# Substitutions in a nanobody against a Thermococcus MazF family protein

The nanobody covered a patch of strands and neighbouring loops on its target, a MazF family transcriptional regulator from Thermococcus. This surface mixed hydrophobic side chains with charged ones. Every structure and binding outcome described here came from computation, and nothing was measured.

Target sequence: MSRRCEAPRGLRQWEVVLLEFPFSDSPKKKLRPVLVLSNSDFNRISNSVVVCQITSNLSSGFKEYNVFIEPGDVCLYGDAFMRPSLVKPYMVFSVSKREVRFKVGVLSEEKADEVKEKLKKLFD

Starting binder sequence: QLQLVESGGGLVQAGGSLRLSCTASGSTGSMGWFRQGPGKEREFVAYIDRSGDITYYADSVKGRFTISRDNAKNTLYLQMNSLKSEDTAVYYCAAYRPSGLFPDVWGKGTRVTVSS

Structure prediction before any mutation:
């Protein structure tokens, strides 16, 4: 069951957000879902945040390192609904906070812990 | 521009069944059914991917509702069995963009009323 919650001010760790990226060959802009990995203290002082990719392609990437997310695993802001997806913790990058277009919600503690474990595994 | 039109809503007695349909004006990827009860927020009901191989249901409807699709007819279905009064809502069909996490296109809704 999807839970509803209120968006905090600023960017918090474990938030699901949509980034707006222009394509070099196209005037069309696409919204890309990402998970905020950097902690809230860092997010407050930096112009950038560290994120990882989220994909709706459930066969993408590497099963042992993906984290599967169901609709109930995200506490949603407003009436948004996120379809079943994969978090790819190994697809990490920095992005300017100005690229964040929308906030979707925040991962449950259980799923955030899964992401932490996959990141730990990746760096072991 | 993609358009979605729901049909099949109506009045039904508790324990009864209804089948909702949603006809799309063109080809669609993943789709879902959502509903909004009186005085409530819109909530997820069921999801189906493009091929129909992957489905998900809200806990409140699991085992009673079945989502399906006929891609040749650009039509999405929701078979609703063992209906309860709490299933009373406006039901919305929605379609996802290929890479989007949210439904991008919504139908106008079809009303389902379950009388006790």
């Amino acid at each position: 069951m999807s839970r509803r919650c209120e968006a905090p001010r600023g960017l918090r760790q474990w938030e699901v957000v949509l980034l707006e990226f222009p394509f070099s060959d196209s005037p069309k802009k696409k919204l890309r879902p990402v998970l905020v990995l950097s902690n809230s203290d860092f997010n407050r002082i930096s112009n950038s945040v560290v994120v990882c990719q989220i994909t709706s392609n459930l066969s993408s990437g590497f099963k042992e390192y993906n984290v599967f997310i169901e609709p109930g695993d995200v506490c949603l802001y407003g009436d948004a609904f996120m379809r079943p997806s994969l978090v790819k913790p190994y697809m990490v990058f920095s992005v300017s906070k100005r690229e964040v277009r929308f906030k979707v919600g925040v991962l449950s503690e259980e799923k955030a812990d899964e992401v932490k474990e996959k990141l730990k595994k990746l760096f072991d | 521009q993609l358009q979605l039109v729901e049909s099949g809503g109506g009045l039904v007695q508790a324990g009864g069944s209804l089948r909702l349909s949603c006809t799309a004006s063109g080809s669609t990827g993943s789709m879902g059914w959502f509903r909004q009860g009186p005085g409530k927020e819109r909530e997820f009901v069921a999801y189906i991917d493009r091929s129909g191989d992957i489905t998900y249901y809200a806990d409140s409807v699991k085992g009673r509702f079945t989502i399906s699709r006929d891609n040749a007819k650009n039509t999405l279905y929701l078979q609703m069995n063992s209906l309860k009064s709490e299933d009373t809502a406006v039901y919305y069909c929605a379609a996802y963009r290929p890479s989007g996490l949210f439904p991008d296109v919504w139908g106008k809704g079809t009303r389902v009323t379950v009388s006790s």

Residues are numbered sequentially along each chain, without an antibody numbering scheme. In the starting model, binder F34, F44, Y47, Y56 and Y96 lay against the target loop spanning A80 to P84. Binder L101 and F102, in the third complementarity-determining loop (CDR3), also reached target strand residues, including L18, P33 and V104. This design served as the first lead.

Variant 1. Two CDR3 substitutions, R to S at position 97 and G to S at position 100, together improved predicted binding. Both positions hydrogen-bonded to target R83 through their backbone before and after, so the contacts did not explain the gain. Removing a positive charge near a target arginine may have helped, but neither substitution was tested alone. Both were carried forward.

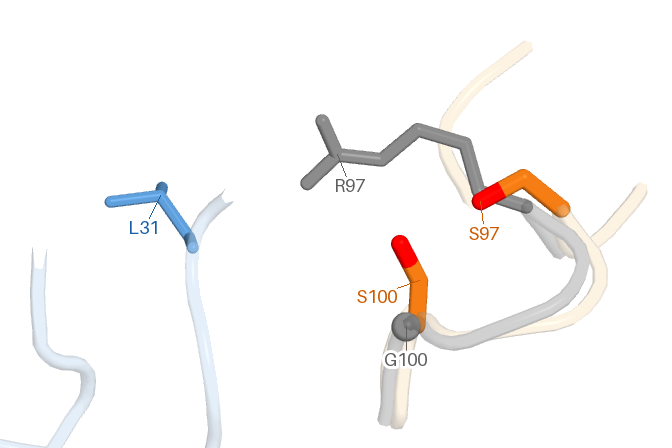
G to S at position 100 and R to S at position 97 are shown near target L31, with old side chains gray, new ones orange and the target blue. The close-ups each come from a single predicted structure, whose polar contacts are dashed; the text goes by what most predictions agree on, which may be fewer bonds.

Variant 2. With I to L at position 54 and Y to R at position 96, the binder came out far behind the current lead in the prediction. Binder I54 had only grazed target L58 and P84, whereas Y96 had rested against target R83. The variant could not be placed reliably on the target. Repulsion between arginines was a plausible cause, although the substitution at 54 may have contributed.

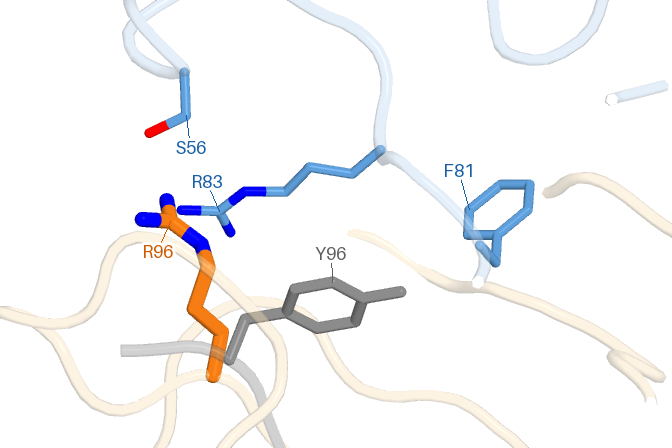
Y to R at position 96 is shown with target S56, F81 and R83, the variant laid onto the earlier design's pose.

Variant 3. Changing Y to K at position 56 was predicted to diminish binding greatly. The tyrosine had hydrogen-bonded to target E70 and lain against target P71, F81 and P84, and no dependable complex emerged without it. Lysine could in principle pair with the glutamate, but its thin, flexible chain probably could not replace the ring's broad packing surface.

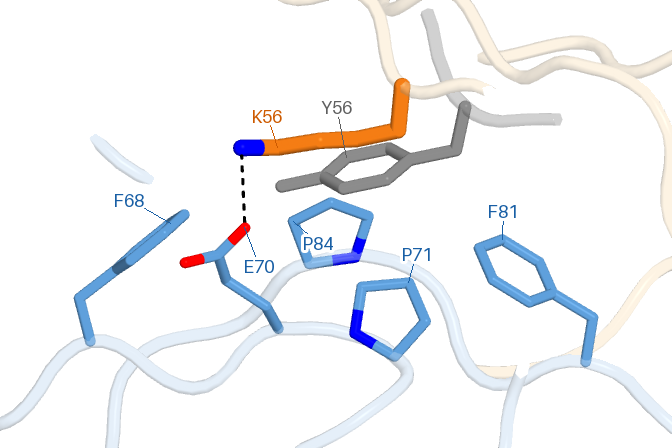
Y to K at position 56 is shown among target F68, E70, P71, F81 and P84.

Variant 4. Y to L at position 96, combined with L to T at position 101, sharply reduced predicted binding. In the current lead, Y96 met target R83, while L101 nestled against target P33, I54 and M82 and bonded backbone to backbone with target R83. The variant's placement was uncertain. Either losing the ring or putting a small polar side chain in a hydrophobic site could have been responsible.

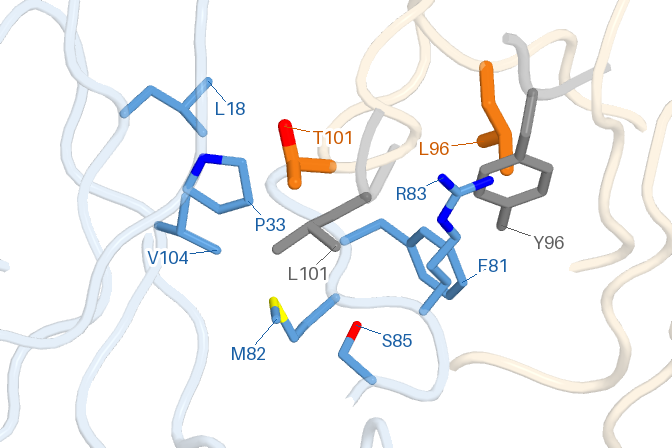
L to T at position 101 and Y to L at position 96 are shown with target L18, P33, F81, M82 and R83.

Variant 5. The pairing of Y to L at position 47 with L to I at position 101 came out far behind in the prediction. Binder Y47 had covered target F81, R83 and P84, and binder L101 had occupied the site beside target P33 and M82. No trustworthy arrangement was found for the variant, and this result alone could not show which substitution did the harm.

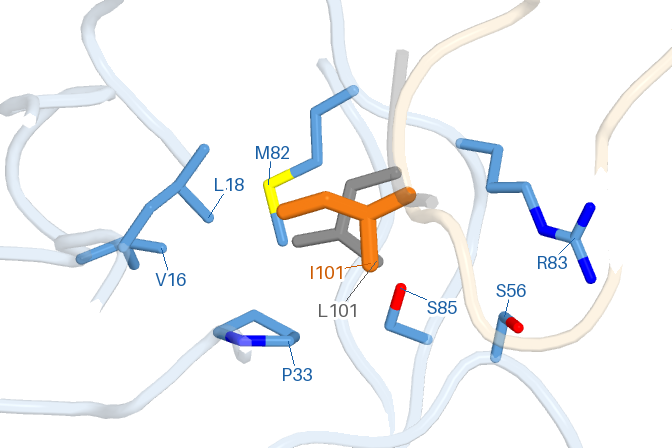
L to I at position 101 is shown with target V16, L18, P33, M82 and R83.

Variant 6. On its own, Y to W at position 47 greatly reduced predicted binding. The tyrosine's fit against target F81, R83 and P84 gave way to a complex too uncertain to interpret. Aromatic character was evidently not enough, perhaps because the larger indole did not fit or lacked the tyrosine's hydroxyl.

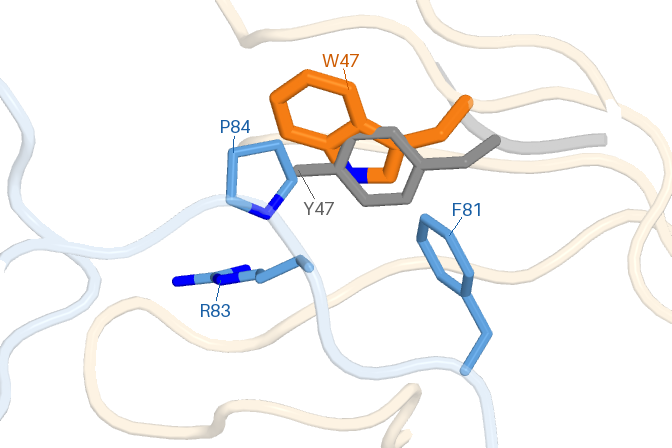
Y to W at position 47 is shown beside target F81, R83 and P84.

Variant 7. Substituting F to L at position 102 was predicted to boost binding. The phenylalanine had touched target A80, F81, M82 and V104, and the leucine kept only M82 and V104 of these. A smaller hydrophobic side chain may have settled more comfortably, which would show how fit can matter more than reach. The substitution joined the current lead.

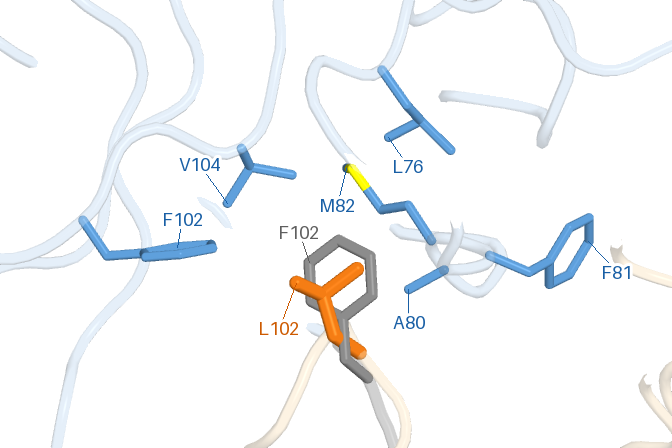
F to L at binder position 102 is shown with target A80, F81, M82, F102 and V104.

Variant 8. After Y to D at position 47, predicted binding was much reduced. Aspartate might seem a natural partner for target R83, but the variant found no convincing position on the target. Such a short, charged side chain probably could not make up for the ring's contact with target F81, R83 and P84.

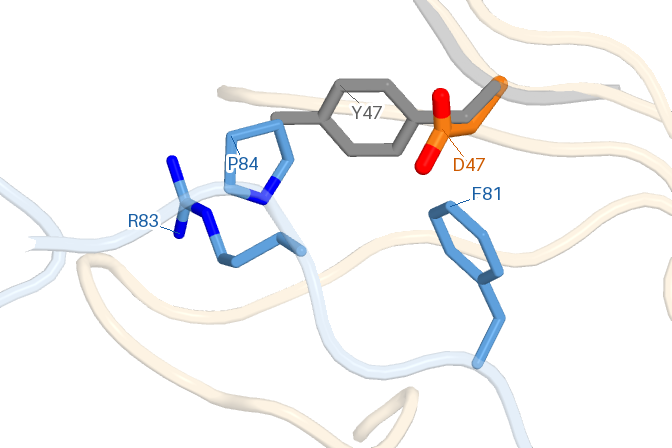
Y to D at position 47 is shown with target F81, R83 and P84, the variant superimposed on the earlier design's pose.

Variant 9. L to I at position 101, now made alone, came out ahead in the prediction. Isoleucine kept the contacts with target P33 and M82 and the backbone bond to target R83, while trading target I54 and S56 for L18. Branching closer to the backbone may have suited this hydrophobic site, and the substitution was kept. The result also pointed to position 47 as the likely problem in variant 5, though the lead had changed since.

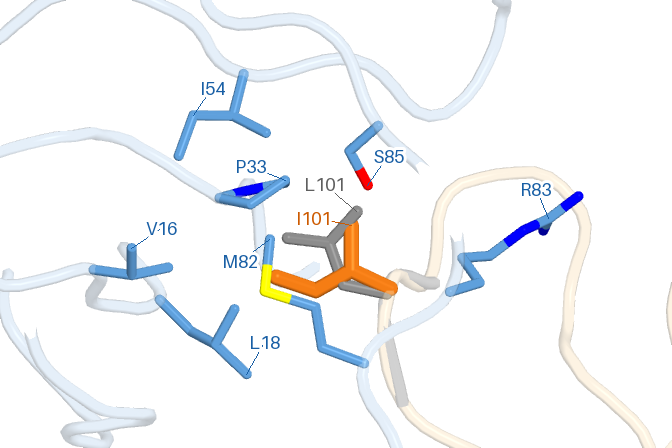
L to I at position 101 is shown among target L18, P33, I54, M82 and R83.

Variant 10. Y to L at position 47, also made alone, was predicted to diminish binding severely. With the ring gone from target F81, R83 and P84, the model gave no reliable complex. This supported that reading of variant 5 and suggested that hydrophobicity alone did not satisfy the position.

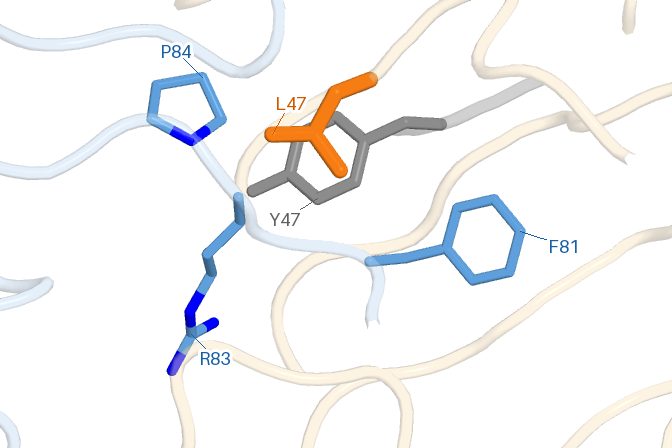
Y to L at position 47 is shown next to target F81, R83 and P84.

Variant 11. Y to F at position 47 and Y to I at position 96 left the binder far behind in the prediction. In the current lead, Y47 lay across target F81, R83 and P84, while Y96 leaned on target R83 and hydrogen-bonded to the backbone of target F81. The variant had no well-defined binding mode. An isoleucine side chain cannot form that hydrogen bond, but its effect could not be separated from the loss of the hydroxyl at 47.

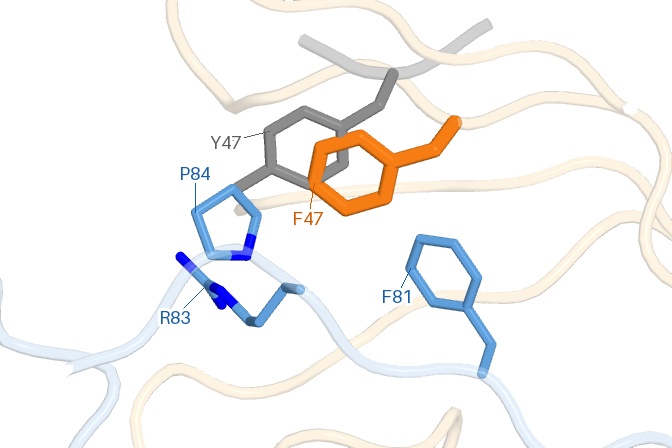
Y to F at position 47 is shown with target F81, R83 and P84.

Variant 12. When Y to F at position 47 was paired with S to N at position 99, predicted binding was greatly reduced. Phenylalanine stayed against target R83 and P84 but lost target F81. Asparagine, like the serine before it, only brushed target K30, R32, P33 and S56. The missing hydroxyl at 47 was therefore the likelier cause, though it was not isolated.

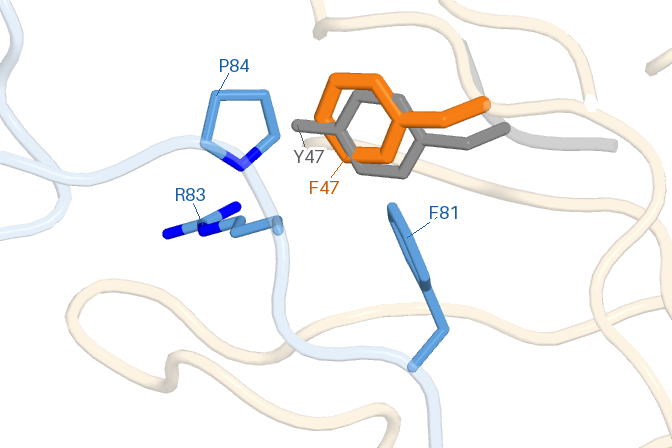
Target F81, R83 and P84 are shown around Y to F at position 47.

Variant 13. L to F at position 102, together with P to L at position 103, was predicted to diminish binding by a wide margin. Binder L102 had sat against target M82, F102 and V104, while binder P103 had scarcely reached target A80 and F81. The new complex was too uncertain to read. Earlier leads had bound in the model with phenylalanine at 102, so suspicion fell on the loss of proline or on the combination.

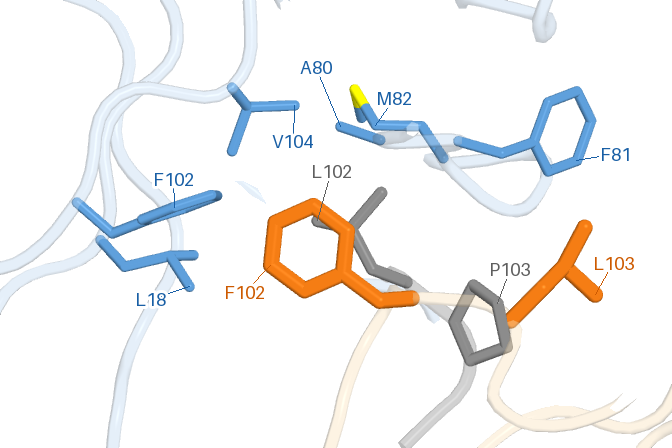
L to F at binder position 102 and P to L at position 103 are shown with target A80, F81, M82, F102 and V104.

Variant 14. The single substitution P to R at position 103 came out far behind in the prediction. The proline's slight contact with target A80 and F81 did not explain why the variant lacked a credible docked position. Proline restricts the backbone, so it may have held CDR3 in a shape that presented its neighbours to the target.

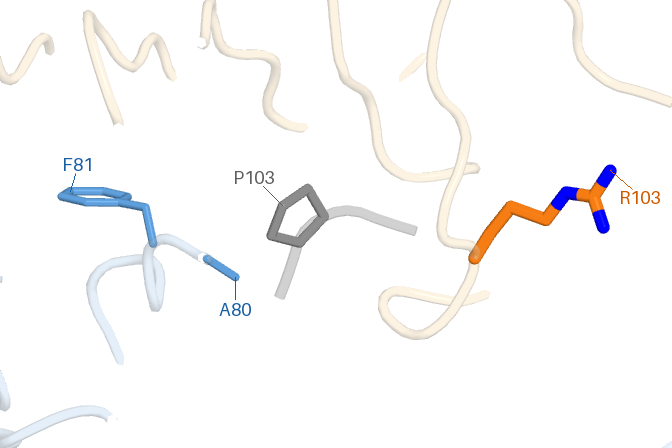
P to R at position 103 is shown near target A80 and F81, the variant laid onto the earlier design's pose.

Variant 15. Making Y to W at both position 47 and position 96 reduced predicted binding steeply. The tyrosines had each pressed on target R83, and binder Y96 had also bonded to the backbone of target F81. The tryptophan variant could not be positioned with confidence. Because the substitution at 47 had already been damaging alone, little could be concluded about tryptophan at 96.

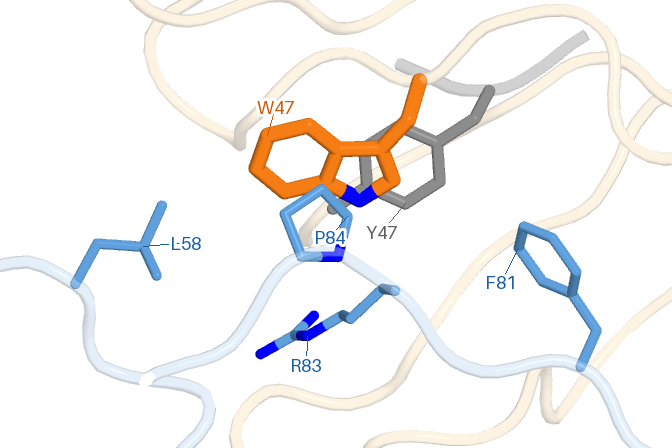
Y to W at position 47 is shown with target L58, F81, R83 and P84.

Variant 16. G to D at position 29 and S to E at position 99 were together predicted to boost binding. Position 29, previously without a consistent contact, formed a salt bridge with target R83. Position 99 went from skimming the surface to forming salt bridges with target K30 and R32. Elsewhere, binder R42 gained contact with target D79, and the backbone bond from binder S97 to target R83 reappeared. Matching acids to basic target residues probably helped, though the share of each was unknown. Both entered the current lead.

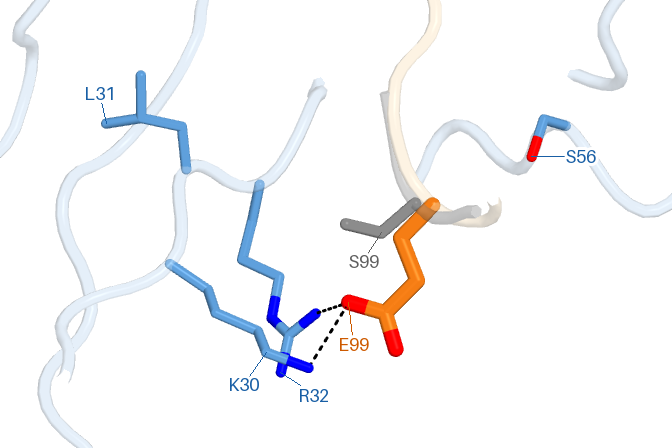
S to E at position 99 is shown with target K30, L31, R32 and S56.

Variant 17. With L to G at position 102, predicted binding was greatly reduced. The leucine had engaged target M82, F102 and V104, whereas glycine hardly reached target F81. Binder F34, R42 and Y56 also lost their respective contacts with target A80, D79 and F81. The benefit of a smaller residue thus had a limit, probably because glycine left the hydrophobic site empty and loosened the loop.

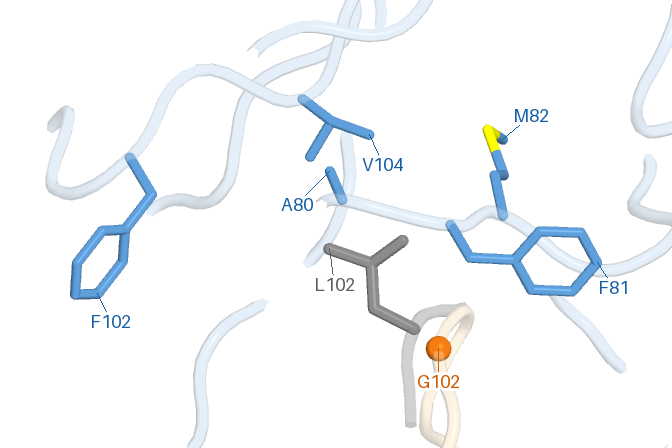
L to G at binder position 102 is shown among target A80, F81, M82, F102 and V104.

Variant 18. Y to D at position 47 plus I to V at position 54 came out far behind in the prediction. Aspartate formed a salt bridge with target R83 but gave up target F81 and P84, and valine only grazed target L58. The binder shifted, with its E99 and S100 making new backbone hydrogen bonds to target S56. Meanwhile, binder D29 and E41 lost their salt bridges to target R83 and R4, respectively, and binder F34 left target A80. The new bonds apparently did not repay what was lost.

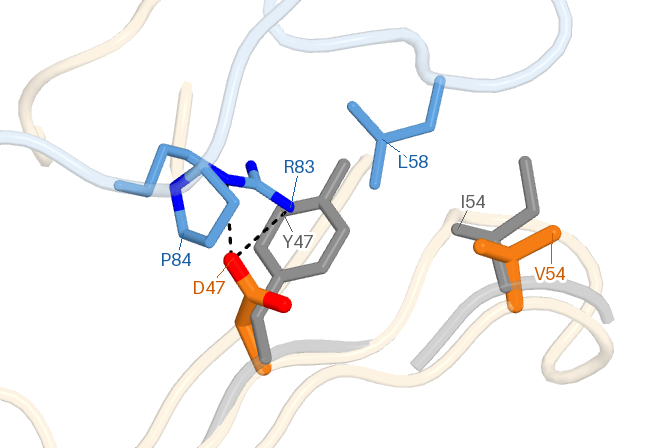
Y to D at position 47 and I to V at position 54 are shown with target L58, R83 and P84, the old binder laid onto the new pose.

The best design overall was variant 16, which came out far ahead of the starting nanobody in the prediction and had a confidently modelled interface. It carried G to D at position 29, R to S at 97, S to E at 99, G to S at 100, L to I at 101 and F to L at 102.

Final binder sequence: QLQLVESGGGLVQAGGSLRLSCTASGSTDSMGWFRQGPGKEREFVAYIDRSGDITYYADSVKGRFTISRDNAKNTLYLQMNSLKSEDTAVYYCAAYSPESILPDVWGKGTRVTVSS

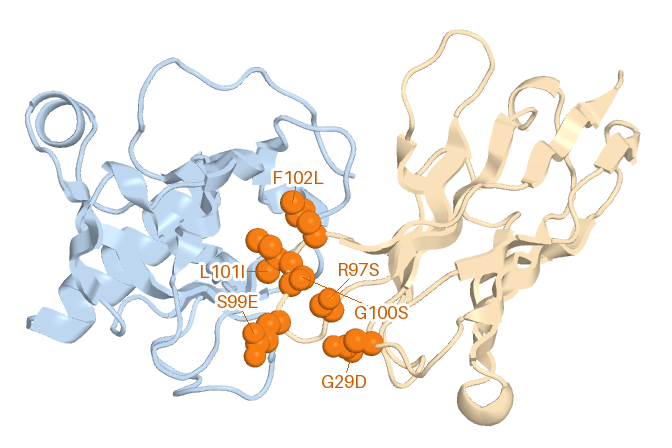
The whole final complex is shown with the target pale blue, the binder pale orange and the side chains that differ from the start as orange spheres.

The predictions favored a binder that wrapped the target loop from A80 to P84, especially F81 and R83. Binder tyrosines at 47, 56 and 96 carried this contact, supported by F34, F44 and hydrogen bonds from the CDR3 backbone. Medium-sized aliphatic side chains, isoleucine at binder 101 and leucine at 102, suited the hydrophobic surface around target M82. Acids at binder 29 and 99, tested only as a pair, complemented target R83, K30 and R32, and serines at binder 97 and 100 were likewise favored together.

The predictions argued against replacing binder Y47 with a larger ring, an aliphatic chain or an acid, and against lysine at 56, glycine at 102 or losing the proline at 103. Replacements of binder Y96 also fared poorly, though always alongside another substitution. Overall, they favored keeping the tyrosines, refining hydrophobic shape in small steps, and adding complementary charge where little packing had to be given up.